A surface built largely from beta strands, with greasy and aromatic side chains lying among polar and acidic ones, poses a chemical problem: a binder must cover the former without stranding the latter away from water. Here the surface belonged to a glyoxalase from Actinomycetes, and the binder was a nanobody, numbered sequentially along its chain.

Target sequence: MFKTVLTVVEDLAAAKAAWSAILGDPSTDSPYYVGWTDGDHEVGLTPVQDPADKGSVAYWHTSDIDAAMSGVVDAGGSRVKEPQDVGGGRLVAVVADPEGNRIGLIQDPA

Starting nanobody: DVQLQASGGGSVQAGGSLRLSCVASQNGIEKFVMGWYRQVPGSQRERVALIGLIPMYYAGSVEGRFTISRDNAKNSIYLQMNNLKPEDSAVYYCRADGKDGYWGQGTQVTVSS

All structures and binding outcomes below were computed, and none was measured. Each variant was compared with the template, the best design up to that point. The first template was the starting nanobody, which had no reliable placement on the target.

## Variant 1: positions 51, 97 and 98

Threonine went in place of Ile51 in CDR2, with asparagine in place of Asp97 and serine in place of Gly98 in CDR3. None of the old residues had dependable contacts. Predicted binding was weaker, and the template stayed. The variant also lacked a credible pose, leaving no structural explanation.

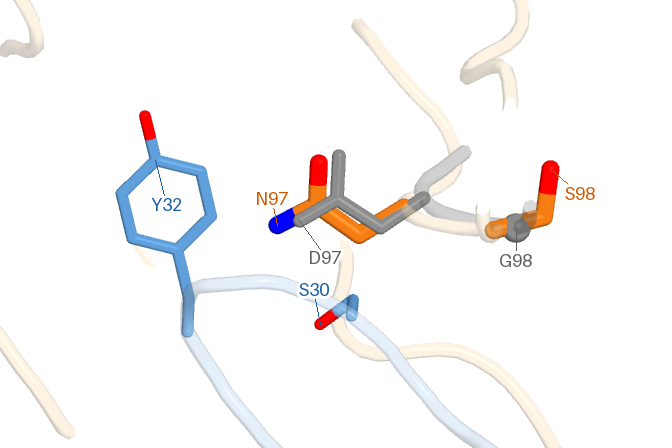
Asn97 and Ser98 near the target's Ser30 and Tyr32, with old side chains gray, new ones orange and target residues blue. Only one of the repeated predictions is pictured each time, with dashes for its possible hydrogen bonds; only those that persist from model to model count as bonds in the text.

## Variant 2: position 53

This variant had valine in place of Leu53, a CDR2 residue with no established partner. The mutation was predicted to diminish binding and was dropped. With the smaller side chain, the nanobody's placement remained uncertain.

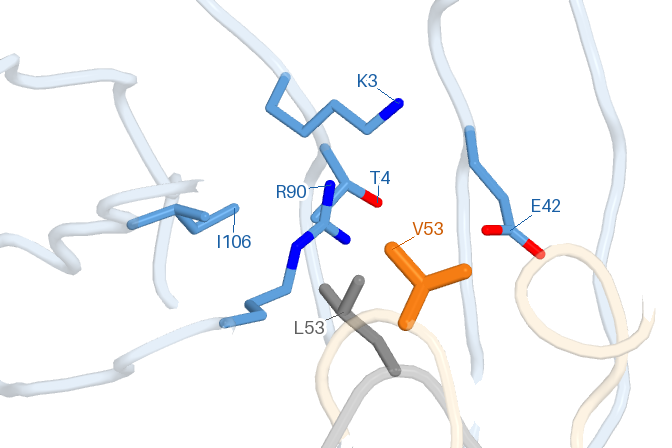
Valine in place of Leu53, with the target's Thr4, Glu42, Arg90 and Ile106.

## Variant 3: positions 31, 54 and 56

Tyrosine was put in place of Lys31 in CDR1, with valine in place of Ile54 and isoleucine in place of Met56 in CDR2. The old residues' contacts were unknown. The combination gave weaker predicted binding and was discarded. No trustworthy pose emerged, and the mutations' effects could not be separated.

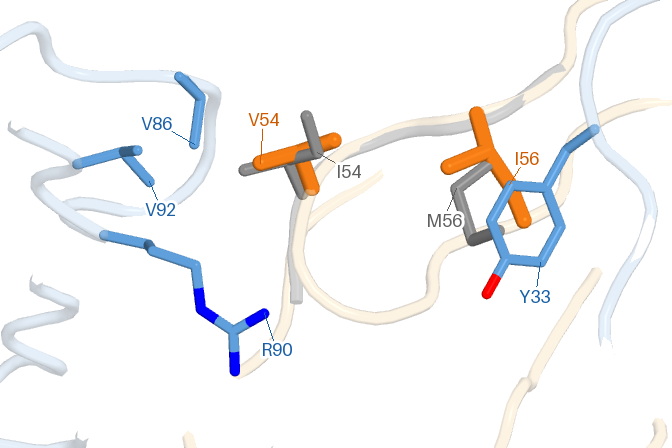
Val54 and Ile56 with the target's Tyr33, Val86, Arg90 and Val92, the old binder superimposed.

## Variant 4: position 53

Phenylalanine went in place of Leu53, still without defined contacts in CDR2. This was predicted to boost binding, and the variant became the template. The nanobody now had a credible pose, with the ring against the target's Thr4, Leu6, Tyr59 and Ile106. A broad, rigid side chain probably covered this mostly hydrophobic patch better than leucine or valine could.

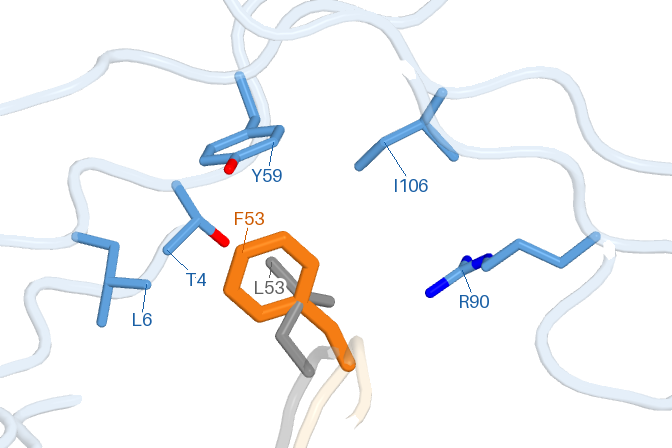
Phenylalanine in place of Leu53, with the target's Thr4, Leu6, Tyr59 and Ile106.

## Variant 5: positions 57 and 98

Alanine went in place of Tyr57 in CDR2 and arginine in place of Gly98 in CDR3. The tyrosine had rested on the target's Gln49, while the glycine grazed its Asp29. Predicted binding was stronger, so both mutations were carried forward.

The nanobody shifted. Ala57 met the target's Thr46, and Arg98 formed a main-chain hydrogen bond with the backbone of its Asp29. The binder's Val33 reached the target's Thr28, and framework Arg47 traded the target's Tyr32 for its Gln49 and Pro47 backbone. Phe53 left the target's Thr4 and Leu6. Either mutation might have favored this new seating.

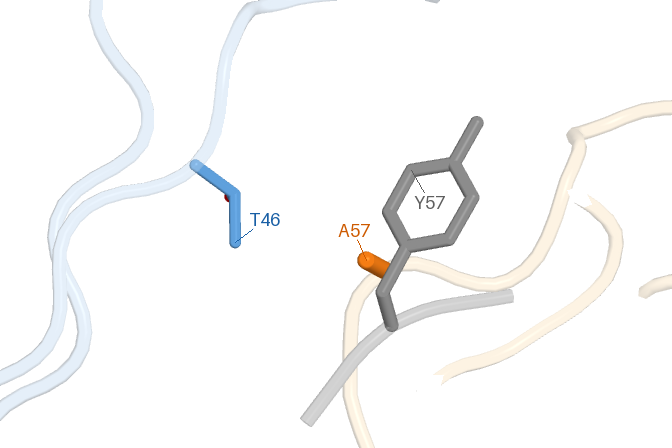
Alanine in place of Tyr57 beside the target's Thr46, the old binder superimposed.

## Variant 6: position 53

Proline was tried in place of Phe53. This CDR2 residue now lay against the target's Lys3, Thr37, Asp40, His41 and Glu42, with a backbone hydrogen bond to its Arg90. Predicted binding weakened, and phenylalanine stayed. In a shifted pose, proline kept the hydrogen bond but otherwise met only the target's Tyr33. Its small ring probably could not replace the aromatic surface.

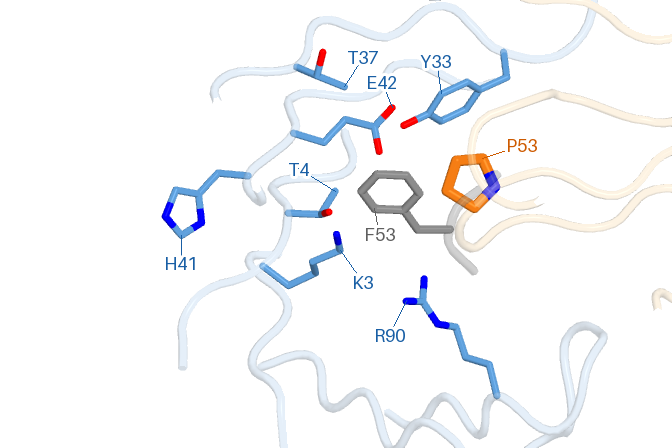
Proline in place of Phe53, with the target's Lys3, Tyr33, Glu42 and Arg90.

## Variant 7: positions 52, 55 and 98

CDR2 received serine in place of Gly52 and glutamine in place of Pro55, and CDR3 leucine in place of Arg98. On the target, the glycine had brushed Glu42, the proline had covered Val86, and the arginine had bonded to the Asp29 backbone. Together they were predicted to diminish binding, and none was kept.

The pose moved. Ser52 touched the target's Tyr33 and hydrogen-bonded to its Glu42, Gln55 lay on its Leu6, and Leu98 found no lasting partner. Losing the backbone bond, or setting a polar amide on a greasy residue, may have outweighed the gains.

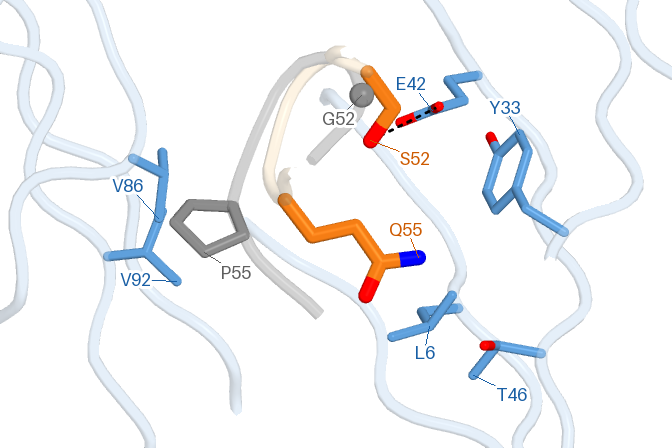
Ser52 and Gln55 with the target's Leu6, Tyr33, Glu42 and Val86.

## Variant 8: position 58

Phenylalanine in place of Tyr58 removed a hydroxyl from a CDR2 residue that only skimmed the target's Gln49. Predicted binding was essentially unchanged, and the template stood. The new ring made only glancing contact, with the target's Lys81, suggesting the hydroxyl had contributed little.

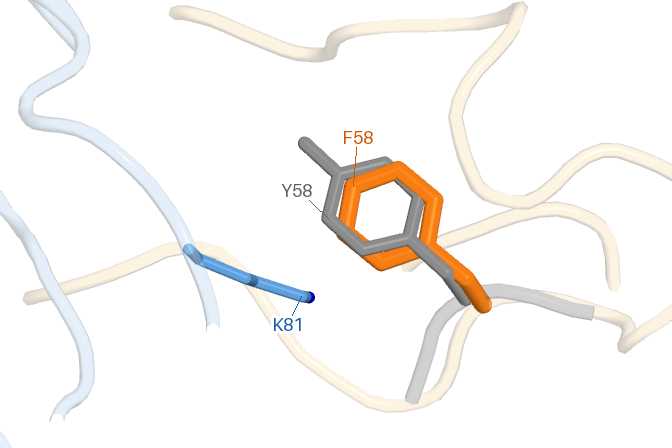
Phenylalanine in place of Tyr58, with the target's Lys81.

## Variant 9: positions 33, 50 and 58

Aspartate went in place of Val33 in CDR1, with valine in place of Leu50 and tryptophan in place of Tyr58 in CDR2. The old valine had leaned on the target's Thr28 and Tyr33, the leucine on that same tyrosine, and Tyr58 lightly on the target's Gln49. Predicted binding was far weaker, and the variant was rejected. It had no reliable pose. Burying a carboxylate against an aromatic ring is a plausible cause, though the aspartate was never tested alone.

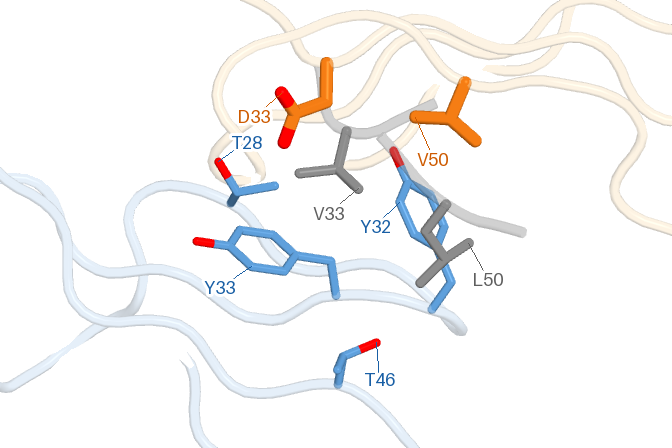
Asp33 and Val50 with the target's Thr28, Tyr32, Tyr33 and Thr46.

## Variant 10: position 56

Valine was put in place of Met56, which reached from CDR2 to the target's Leu6 and Tyr33. The mutation was predicted to diminish binding, so methionine remained. The nanobody shifted, leaving Val56 on the target's Val86 while the binder's Pro55 took over its Leu6. Valine was perhaps too short to fill methionine's space in this loop.

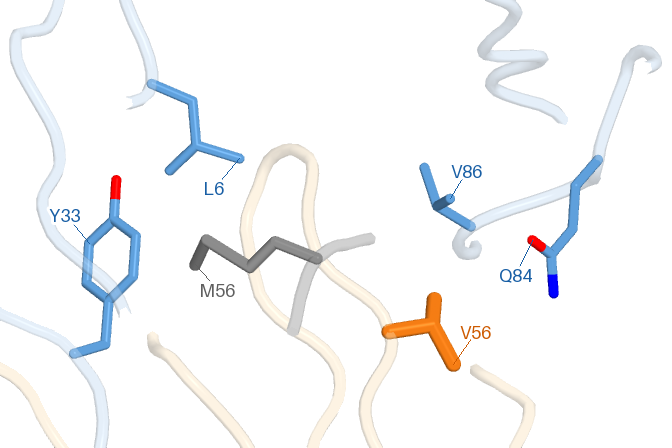
Valine in place of Met56, with the target's Leu6, Tyr33, Gln84 and Val86.

## Variant 11: positions 51, 52 and 55

CDR2 took leucine in place of Ile51, alanine in place of Gly52 and phenylalanine in place of Pro55. The isoleucine and glycine had only grazed the target's Val86 and Glu42, respectively, while the proline sat on its Val86. Predicted binding grew stronger, and this became the template.

In the shifted pose, Phe55 spread across the target's Leu6, Tyr33 and Thr46, Leu51 settled on its Val86, and Ala52 brushed its Tyr33 and Val86. The binder's Phe53 gained the target's Tyr33, Met56 gained its Gln84, and Arg47 returned to its Tyr32. Fuller burial of nonpolar surface probably helped, but no mutation could be credited individually.

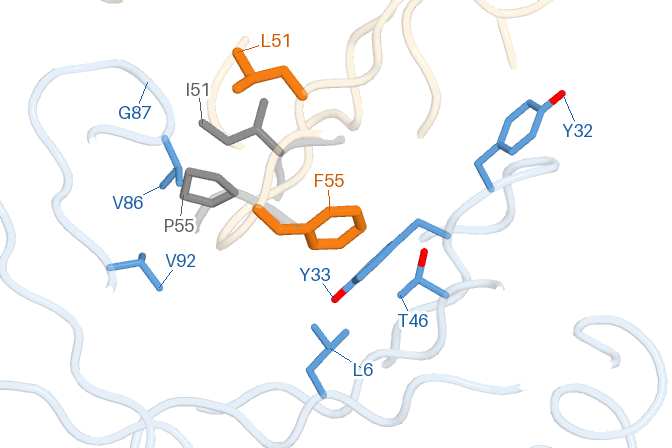
Leu51 and Phe55 with the target's Leu6, Tyr33, Thr46 and Val86.

## Variant 12: position 54

Valine went in place of Ile54, the CDR2 residue now occupying the target's Thr4, Leu6, Tyr59 and Ile106 patch. Predicted binding held about level, and isoleucine was retained. Valine reached the same partners, so the extra methyl group seemed dispensable.

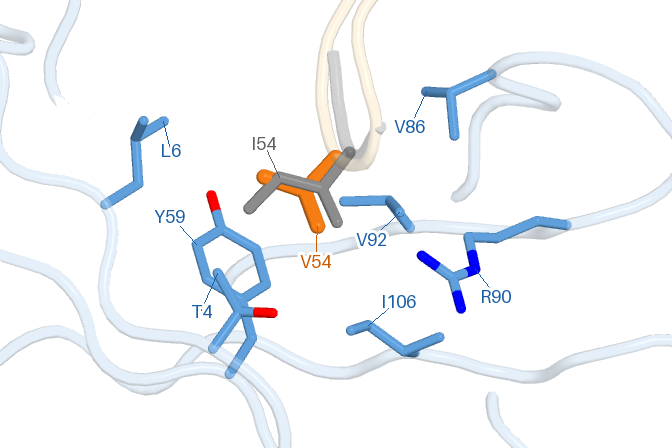
Valine in place of Ile54, with the target's Thr4, Leu6, Tyr59 and Ile106.

## Variant 13: position 50

This variant carried isoleucine in place of Leu50, which lay in CDR2 against the target's Tyr32. The swap made little difference to predicted binding and was not adopted. Isoleucine met the same ring, which apparently accepted either branching pattern.

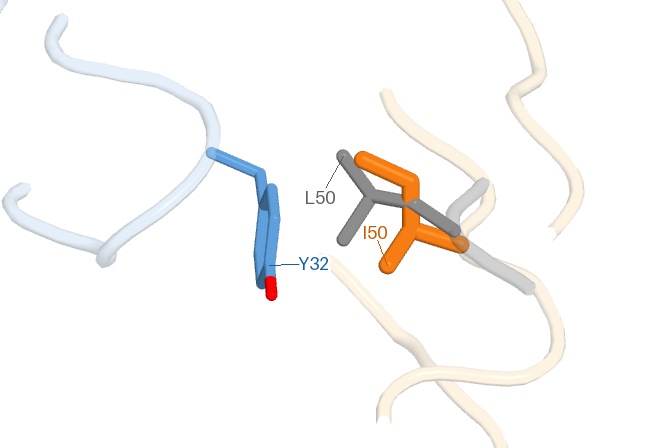
Isoleucine in place of Leu50 beside the target's Tyr32.

## Variant 14: position 58

Aspartate was put in place of Tyr58, still in faint contact with the target's Gln49 from CDR2. Predicted binding was weaker, and tyrosine stayed. Aspartate touched that glutamine just as lightly, but the binder's Phe53 lost its bond to the target's Arg90, and Phe55 left the target's Tyr33. Since phenylalanine had been tolerated, the ring may have supported the loop, or the added charge may have suited this acidic target poorly.

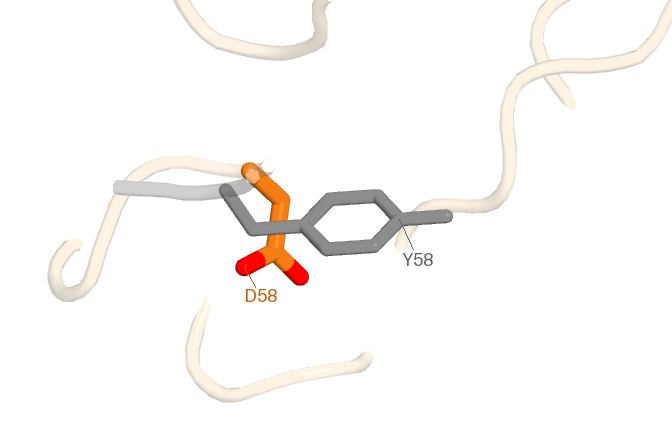
Aspartate in place of Tyr58, with no target residue near enough to draw.

## Variant 15: positions 95 and 98

CDR3 received leucine in place of Arg95, which skimmed the target's Pro31, and tyrosine in place of Arg98, whose backbone bonded to that of the target's Asp29. The pair was predicted to diminish binding sharply and was discarded. No dependable pose survived. Removing two positive charges near an acidic stretch may have mattered, though neither arginine had shown a salt bridge.

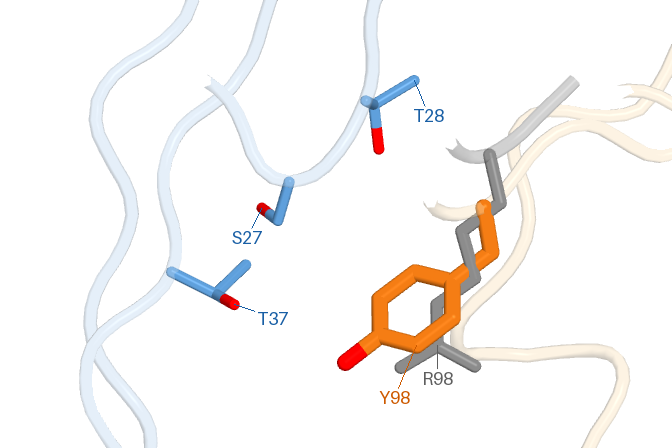
Tyrosine in place of Arg98, with the target's Ser27, Thr28 and Thr37.

## Variant 16: position 51

Glutamine went in place of Leu51, a CDR2 contact for the target's Val86. Predicted binding stayed much the same, as did the template. Glutamine still touched that valine and added a hydrogen bond to its backbone, which perhaps just repaid the cost of taking an amide out of water.

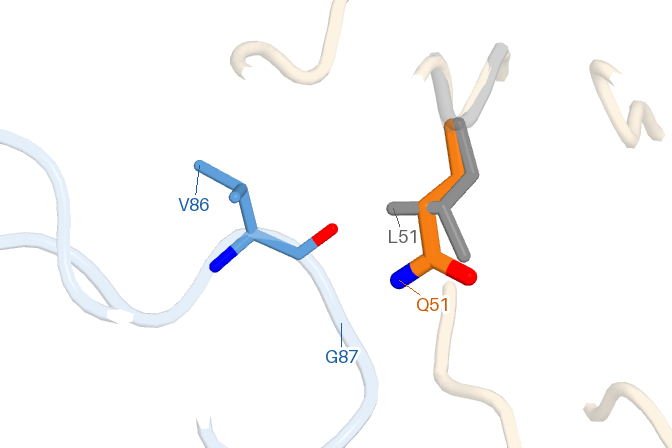
Glutamine in place of Leu51, with the target's Val86 and Gly87.

## Variant 17: position 56

Isoleucine was tried in place of Met56, which now rested in CDR2 on the target's Gln84 and Val86. It was predicted to boost binding and was kept. Ile56 touched only the valine, which the binder's Leu51 no longer reached, so the contacts did not explain the gain. A stiffer side chain may have suited the remodelled loop; the unfavorable isoleucine and valine mutations here had come on earlier templates.

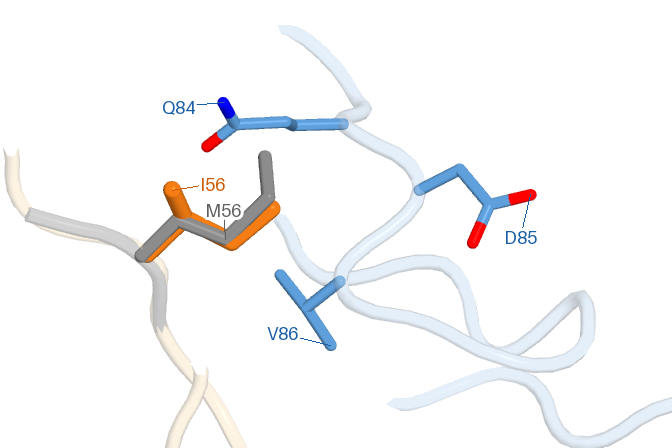
Isoleucine in place of Met56, with the target's Gln84, Asp85 and Val86.

## What the target wanted

Variant 17 was the best design overall, with a confidently modelled interface and far stronger predicted binding than the starting nanobody. It carried Leu51, Ala52, Phe53, Phe55, Ile56, Ala57 and Arg98.

Final nanobody: DVQLQASGGGSVQAGGSLRLSCVASQNGIEKFVMGWYRQVPGSQRERVALLAFIFIAYAGSVEGRFTISRDNAKNSIYLQMNNLKPEDSAVYYCRADRKDGYWGQGTQVTVSS

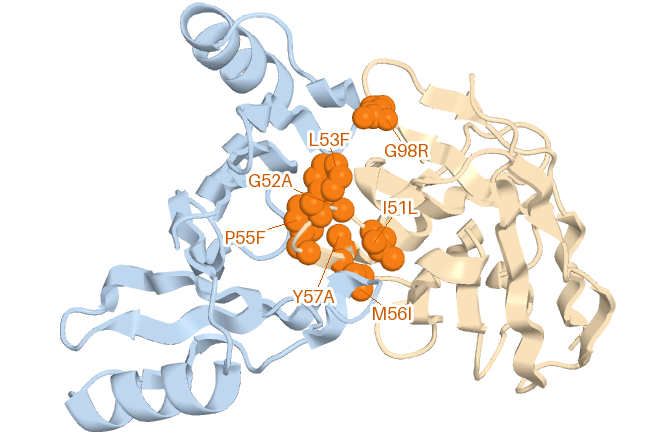
The final complex, with the target pale blue, the binder pale orange and mutated side chains as orange spheres.

The predictions favored a hydrophobic CDR2 tip. Position 53 preferred an aromatic ring, finally against the target's Tyr33 and Glu42, with a backbone bond to its Arg90. Position 54 took isoleucine or valine on the target's Thr4, Leu6, Tyr59 and Ile106 patch. Phenylalanine at 55, introduced with other mutations, covered the target's Leu6, Tyr33 and Thr46, and isoleucine at 56 suited its Val86.

Around that core, the binder's Tyr37, Arg47 and Leu50 gathered on the target's Tyr32, Val33 met its Thr28 and Tyr33, and Arg47 and the Tyr58 backbone bonded to its Gln49. In CDR3, Asp97 touched the target's Ser30, while Arg98 and Lys99 bonded to its backbone at Asp29, Pro26 and Ser27.

The predictions tolerated isoleucine at 50, glutamine at 51 and phenylalanine at 58. They argued against small side chains at 53, aspartate at 58 and, on the earlier loop, valine at 56. Less certainly, because those mutations came in groups, they also discouraged a negative charge at 33 and giving up the CDR3 arginines.